Binding an arginine-rich site on a Nocardia restriction endonuclease

Arginine is the signature residue of this site, recurring along its helices and in a nearby loop, among leucine, isoleucine, valine and polar side chains. The target is a restriction endonuclease from Nocardia, or possibly one domain of it, and its partner is a 74-residue minibinder.

Target sequence: MLVSAARYARYWLRRRRVERAQDHLRAVLPFHSMDDKQFEHALASLCRSAGCRDVEVSGGAGDRGADVVATTADGRRLIVQAKRYSINRAVGDREMQQFVGGISTWHSYDVAVLITTSRFTRSARQTAERTGIRLVDNTTLAKWNAGTIPAPWT

Starting binder: VTLAKIRERAEHIALLAKALVDEIKNPDPSDSEEEKAEYRSQLADLIAAAVEILIEDIEEYEEQMRRGGGGDDA

Here is the predicted structure of the unmutated complex.
Amino acid sequence: MLVSAARYARYWLRRRRVERAQDHLRAVLPFHSMDDKQFEHALASLCRSAGCRDVEVSGGAGDRGADVVATTADGRRLIVQAKRYSINRAVGDREMQQFVGGISTWHSYDVAVLITTSRFTRSARQTAERTGIRLVDNTTLAKWNAGTIPAPWT
Amino acid sequence: VTLAKIRERAEHIALLAKALVDEIKNPDPSDSEEEKAEYRSQLADLIAAAVEILIEDIEEYEEQMRRGGGGDDA
Repeated sequence: MLVSAARYARYWLRRRRVERAQDHLRAVLPFHSMDDKQFEHALASLCRSAGCRDVEVSGGAGDRGADVVATTADGRRLIVQAKRYSINRAVGDREMQQFVGGISTWHSYDVAVLITTSRFTRSARQTAERTGIRLVDNTTLAKWNAGTIPAPWT
Repeated sequence: VTLAKIRERAEHIALLAKALVDEIKNPDPSDSEEEKAEYRSQLADLIAAAVEILIEDIEEYEEQMRRGGGGDDA
């Protein structure tokens, strides 16, 4: 009886984890089937829905490390880069250093956000903390897209 | 639900499985052992979730085919 009760409780908890993962997959899956440009425009739409003004997807090569630029509702200048990676590729410190280098060429900005459809390594997260870059991984992106958390610059 | 959508789901499951294999073979050396274990568990949960959604999609597709194709009783 105690063994059976413990097995039932473990099954139920696993069930809950899987159900949350299903909700996550449904929220993030459309991003994985987009090409890079579609993803950038989808992020621009999320920015508009969050109250951003003057939202633009940066065109062509030489975007200086930004894919979307905008003005937040409270007037801050926002720069966003998108890394639409498959789930098996993490954003590492090399990608973080490249983003830091690219945005340093901007005349001014108030908030920099790096968004991925995968995850960040520990070293990438440490670099973001040191440089003030806001990170949005696949889990945070799914929640933001579903409307269950506020925009990442708040 | 279409066969194209089912195929897309199946392809995503394959990518998740590959991600788990790749993580086991070449984990990020900056991650702690606890972080590596959590990521493996997260990938396993995602695979399980994607398979269950695929099963639901297949069941829905086959039900649609029965309704759409079931008019020929001759």

All structures here are predicted, and every effect on binding is computed from them rather than measured. Mutations are always in the binder, and each variant is compared with the parent sequence, the best design up to that point.

1. D28N/A49I alters a loop aspartate resting on target T121 and a helix 2 alanine lying against target A21 and Q22. This variant should bind less avidly than the parent sequence. It has no reliable modelled pose, so neither the lost charge nor the added bulk can be singled out.

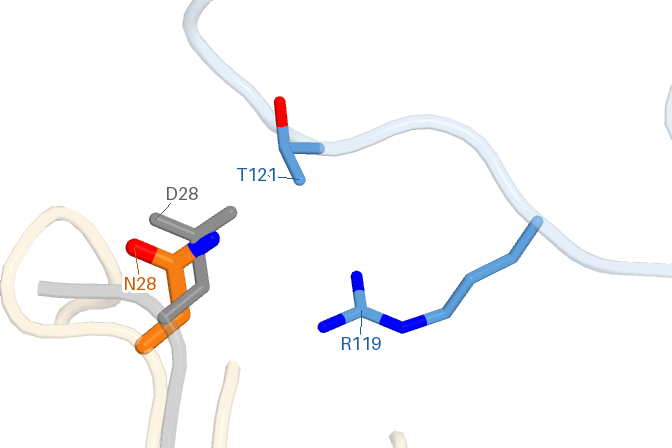
D28N overlaid on the parent pose near target R119 and T121, with the old side chain gray, the new one orange and target residues blue. These views use one predicted model apiece and draw its polar contacts as dashes; only those that persist from model to model count as bonds in the text.

2. E23K/I53R replaces a helix 1 glutamate paired with target R119 and a helix 2 isoleucine packed against target Q22, L25 and R26. The change is a predicted setback for binding. No convincing complex emerges, plausibly because both mutations bring positive charge toward arginines.

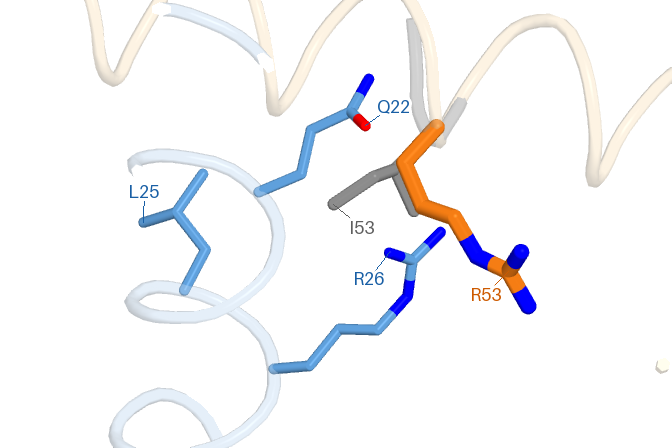
I53R overlaid on the parent pose, with target Q22, L25 and R26.

3. A49H enlarges only the alanine facing target A21 and Q22. The prediction is a worse binder. Its placement becomes uncertain, suggesting that the helices approach too closely here to admit a ring.

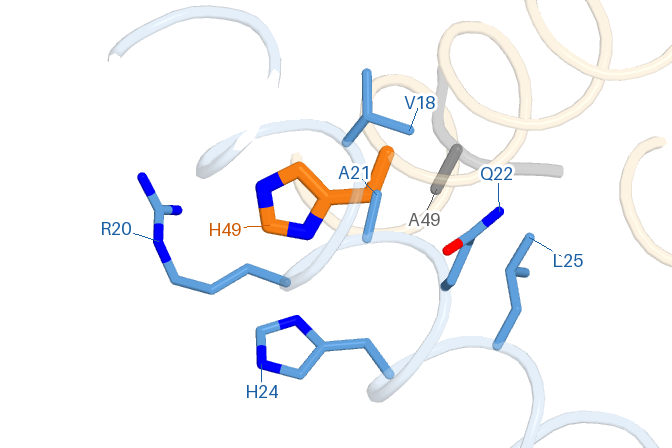
A49H among target V18, A21, Q22 and L25.

4. A19V/D28S changes a helix 1 alanine touching target N88 and the aspartate on target T121. With both in place, the binder is expected to underperform the parent sequence. No dependable pose is found; crowding by valine or loss of the acid could be responsible.

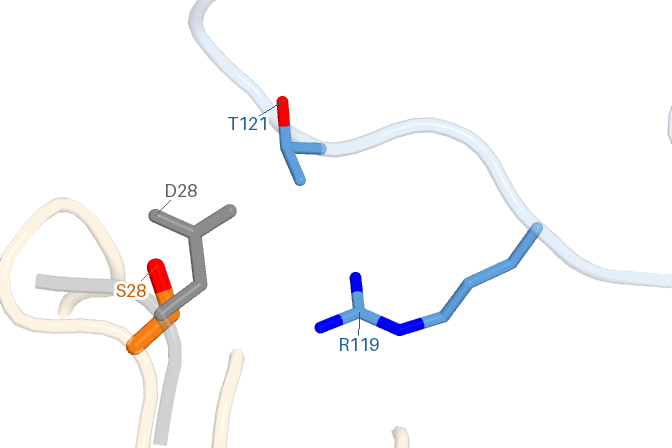
D28S overlaid on the parent pose, with target R119 and T121.

5. R9I/A49N replaces a helix 1 arginine grazing target L29 and the alanine against target A21 and Q22. This variant should bind less avidly than the parent sequence. Its pose is also unresolved. Isoleucine, histidine and asparagine at 49 share that result, which points to limited room, although only histidine is tested alone.

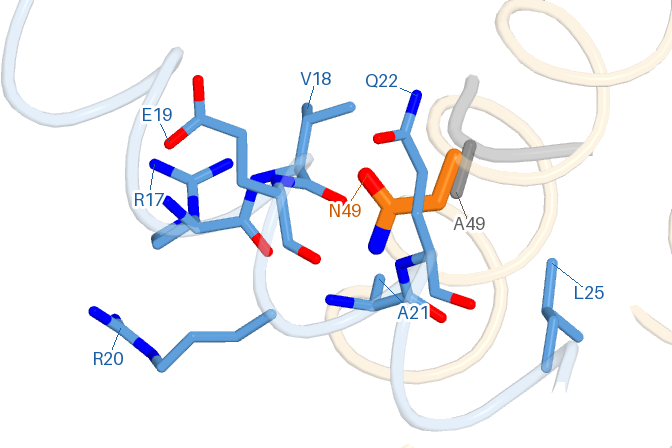
A49N overlaid on the parent pose, near target V18, A21, Q22 and L25.

6. V1M/L15D changes the first residue, which has no stable target contact, and a helix 1 leucine that skims target I87. The pair is a predicted improvement and is carried forward. M1 stays free, while D15 brushes target S86 and N88. Aspartate may suit this polar edge, but such light contacts do not settle the cause.

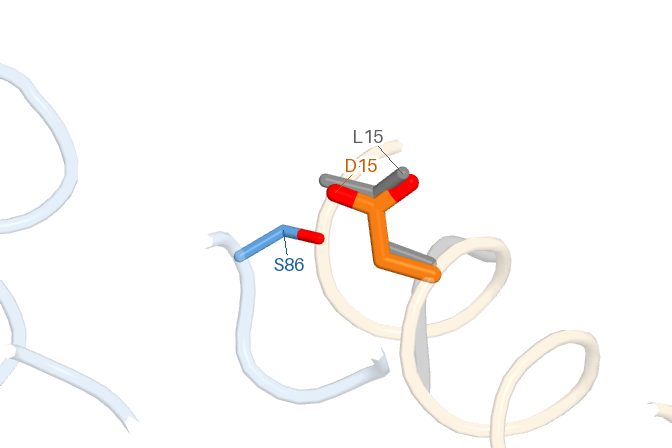
L15D beside target S86.

7. D15L/Y39H/I53V removes that aspartate near target S86 and N88, a helix 2 tyrosine that lies on target R119 and hydrogen-bonds to the target I87 backbone, and the isoleucine on target Q22, L25 and R26. The model indicates a worse binder. The pose shifts: L15 grazes target L29, H39 hydrogen-bonds to target R119, and V53 moves to target R15 and V18. Binder H12 and L16 lose their hydrophobic partners, and binder R9 nears the like charge of target R15. The whole rearrangement may be the cost.

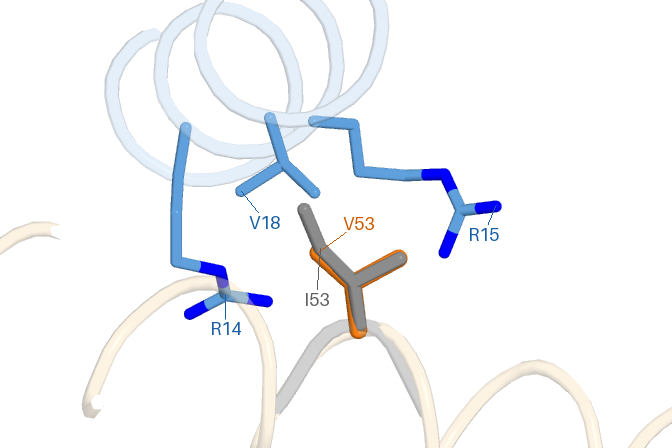
I53V with target R14, R15 and V18, the old binder overlaid on the new pose.

8. L46H replaces a helix 2 leucine packed on target A21 and L25. The binder is predicted to roughly match the parent sequence, which is retained. Histidine meets the same residues, so its ring apparently substitutes adequately for leucine.

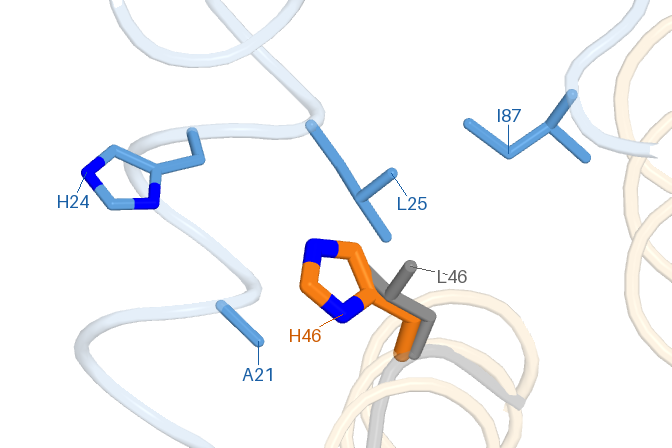
L46H with target A21, H24, L25 and I87.

9. D28Q/Y39F/D45E alters the aspartate hydrogen-bonded to target T121, the tyrosine on target R119 and the I87 backbone, and a helix 2 aspartate paired with target R17. This variant should bind far less avidly than the parent sequence. E45 keeps the salt bridge, but Q28 and F39 pack without the former hydrogen bonds, and binder L16 leaves target I87. These losses may outweigh a new hydrogen bond from binder D22 to target N88 and packing of binder L43 on target I87.

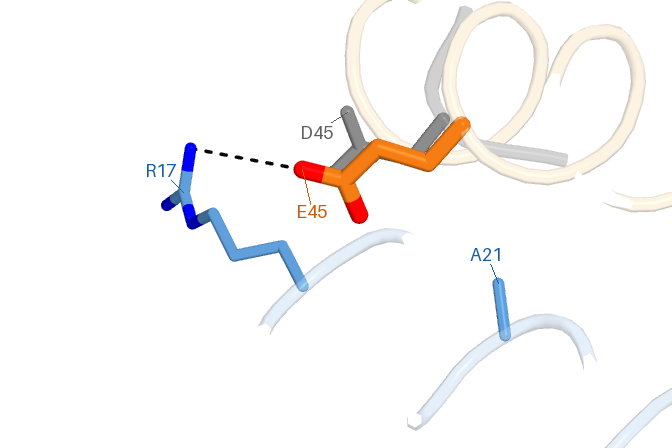
D45E with target R17 and A21.

10. I6L/L16Y/L46H changes a helix 1 isoleucine with no lasting target contact and the leucines on target I87 and on target A21 and L25. The combination is a predicted improvement and enters the parent sequence. L6 remains free, H46 keeps leucine's partners, and Y16 spans target L25 and I87; binder E8 also gains a hydrogen bond to target S33. Since L46H alone is neutral, tyrosine's wider hydrophobic reach is a plausible but unisolated cause.

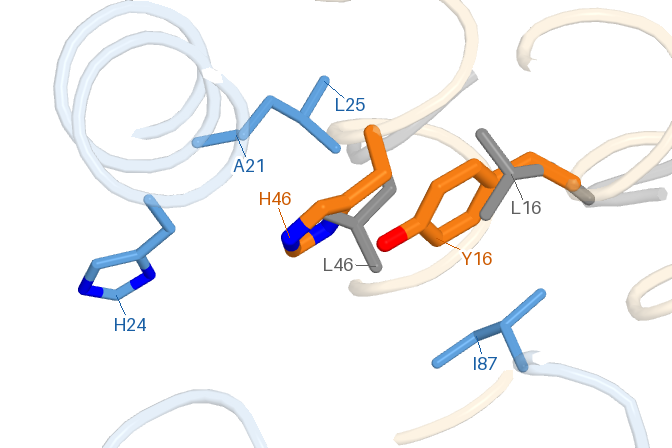
L46H and L16Y with target A21, H24, L25 and I87.

11. D22N/Y39R replaces a helix 1 aspartate brushing target N88 and the tyrosine now packed and hydrogen-bonded against target R119. Predicted binding is about unchanged, and the parent sequence stays. N22 still brushes target N88, while R39 packs on target R119 despite their like charges. New backbone hydrogen bonds linking binder D15 and A19 to target N88 may compensate.

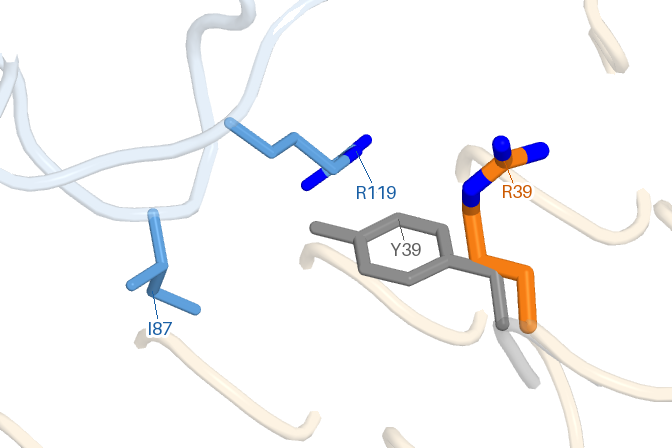
Y39R with target I87 and R119.

12. A74D changes the last residue, which has no persistent target contact. The binder is expected to match the parent sequence, and the mutation is not kept. Aspartate finds no partner either, so extra negative charge seems of little use this far from the site.

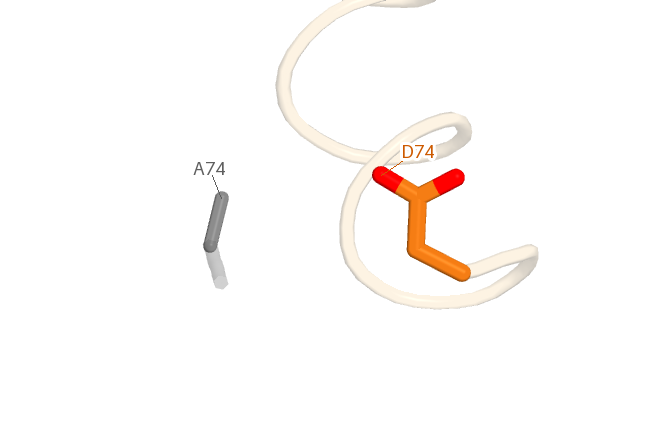
A74D, with the old binder overlaid on the new pose and no target residue near enough to draw.

13. S30L replaces a loop serine in glancing contact with target T121, R122 and S123. This variant should bind more avidly, and it becomes the parent sequence. Leucine packs on target R122 and S123, although binder Y39 loses its hydrogen bond to target R119. Arginine has a hydrocarbon stem as well as a charged tip, and covering that stem may explain the gain.

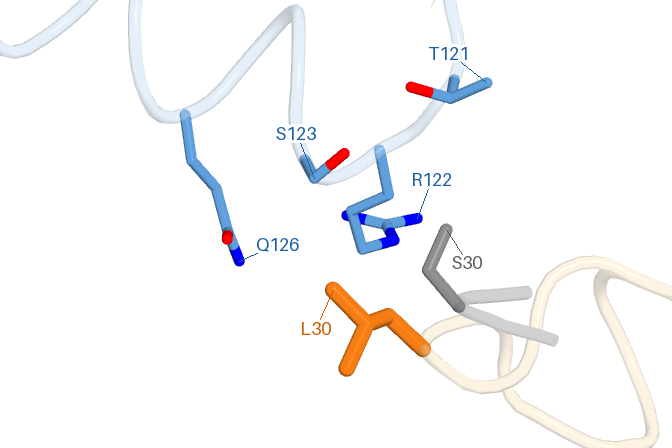
S30L with target T121, R122, S123 and Q126.

14. E23L/L30M/I53Q changes a glutamate now only grazing target R119, the leucine on target R122 and S123, and the isoleucine on target L25 and R26. It is a large predicted setback. L23 and Q53 have no stable partners, and M30 retains only target R122. Binder D31 also loses its salt bridge to that arginine. Reduced packing in both the loop and helix 2 probably contributes.

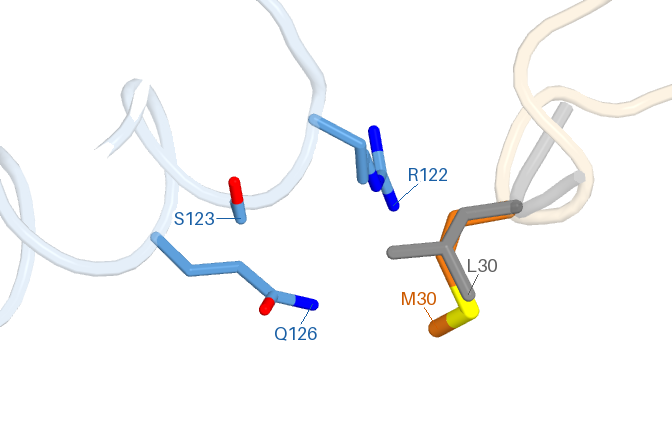
L30M with target R122, S123 and Q126.

15. D22N/A48I alters the aspartate brushing target N88 and a helix 2 alanine on target V18. The prediction is a better binder, and both mutations are kept. N22 still brushes target N88, I48 packs on target V18, and binder S41 gains a hydrogen bond to target R17, while binder H46 stops packing on target H24. Isoleucine may cover the valine more fully, though its effect is not isolated.

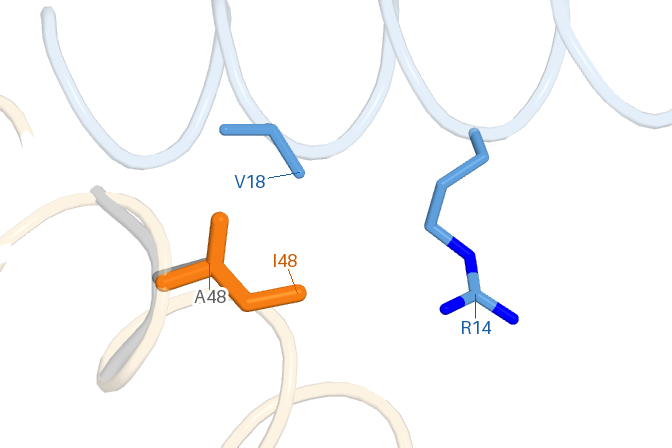
A48I with target R14 and V18.

16. A50F/E52V/E56D changes three helix 2 residues: an alanine skimming target L25, a glutamate paired with target R15 and hydrogen-bonded to target Q22, and a glutamate paired with target R26. The binder is expected to fall far below the parent sequence. F50 packs on target L25 and L29, but V52 and D56 only graze target Q22 and R26, respectively. The salt bridges vanish, probably because valine lacks charge and aspartate lacks reach.

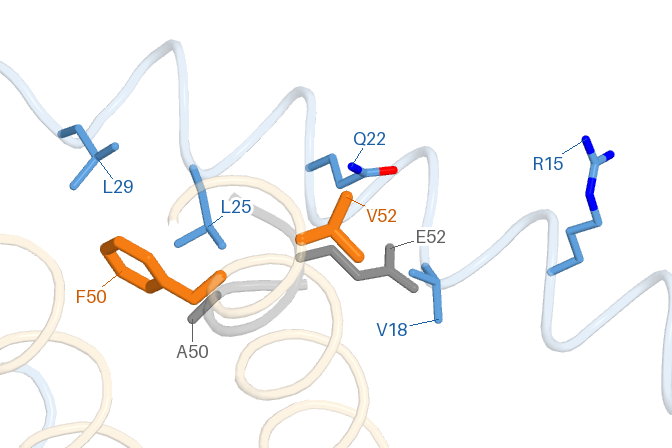
E52V and A50F with target R15, V18, Q22, L25 and L29.

The best design is variant 15, carrying V1M/I6L/L15D/L16Y/D22N/S30L/L46H/A48I. Its modelled interface is confident, and its predicted binding is far better than that of the starting binder.

Final binder: MTLAKLRERAEHIADYAKALVNEIKNPDPLDSEEEKAEYRSQLADHIIAAVEILIEDIEEYEEQMRRGGGGDDA

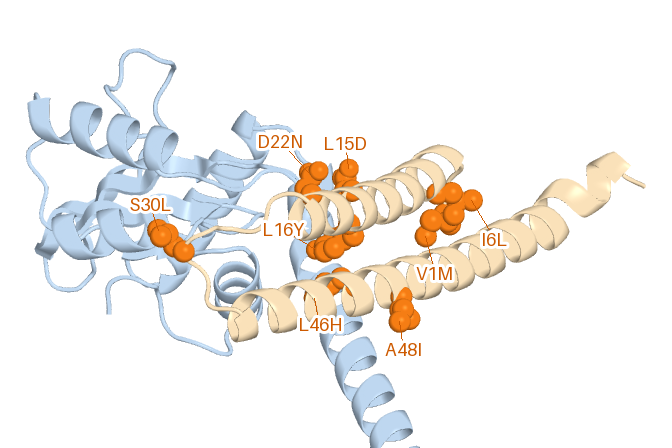
The final complex, with the target pale blue, the binder pale orange and side chains that differ from the start as orange spheres.

The predictions favor acids placed within reach of the target's arginines. Binder D31 and E35 serve the target's R119, R122 and R125 cluster, D45 meets target R14 and R17, and the longer E52 and E56 reach target R15 and R26. Between these charges, they favor close packing: binder Y16 across target L25 and I87, L30 on target R122, I48 on target V18, and I53 on target L25 and R26. Binder D15 and D28 supply hydrogen bonds to target N88 and the R122 backbone. Position 46 accepts leucine or histidine, and position 39 keeps tyrosine, although arginine is tolerated alongside D22N.

The predictions argue against enlarging binder A49 and, on evidence from combined mutations only, against replacing D28 or I53 or giving up the salt bridges of E52 and E56 for added hydrophobic contact.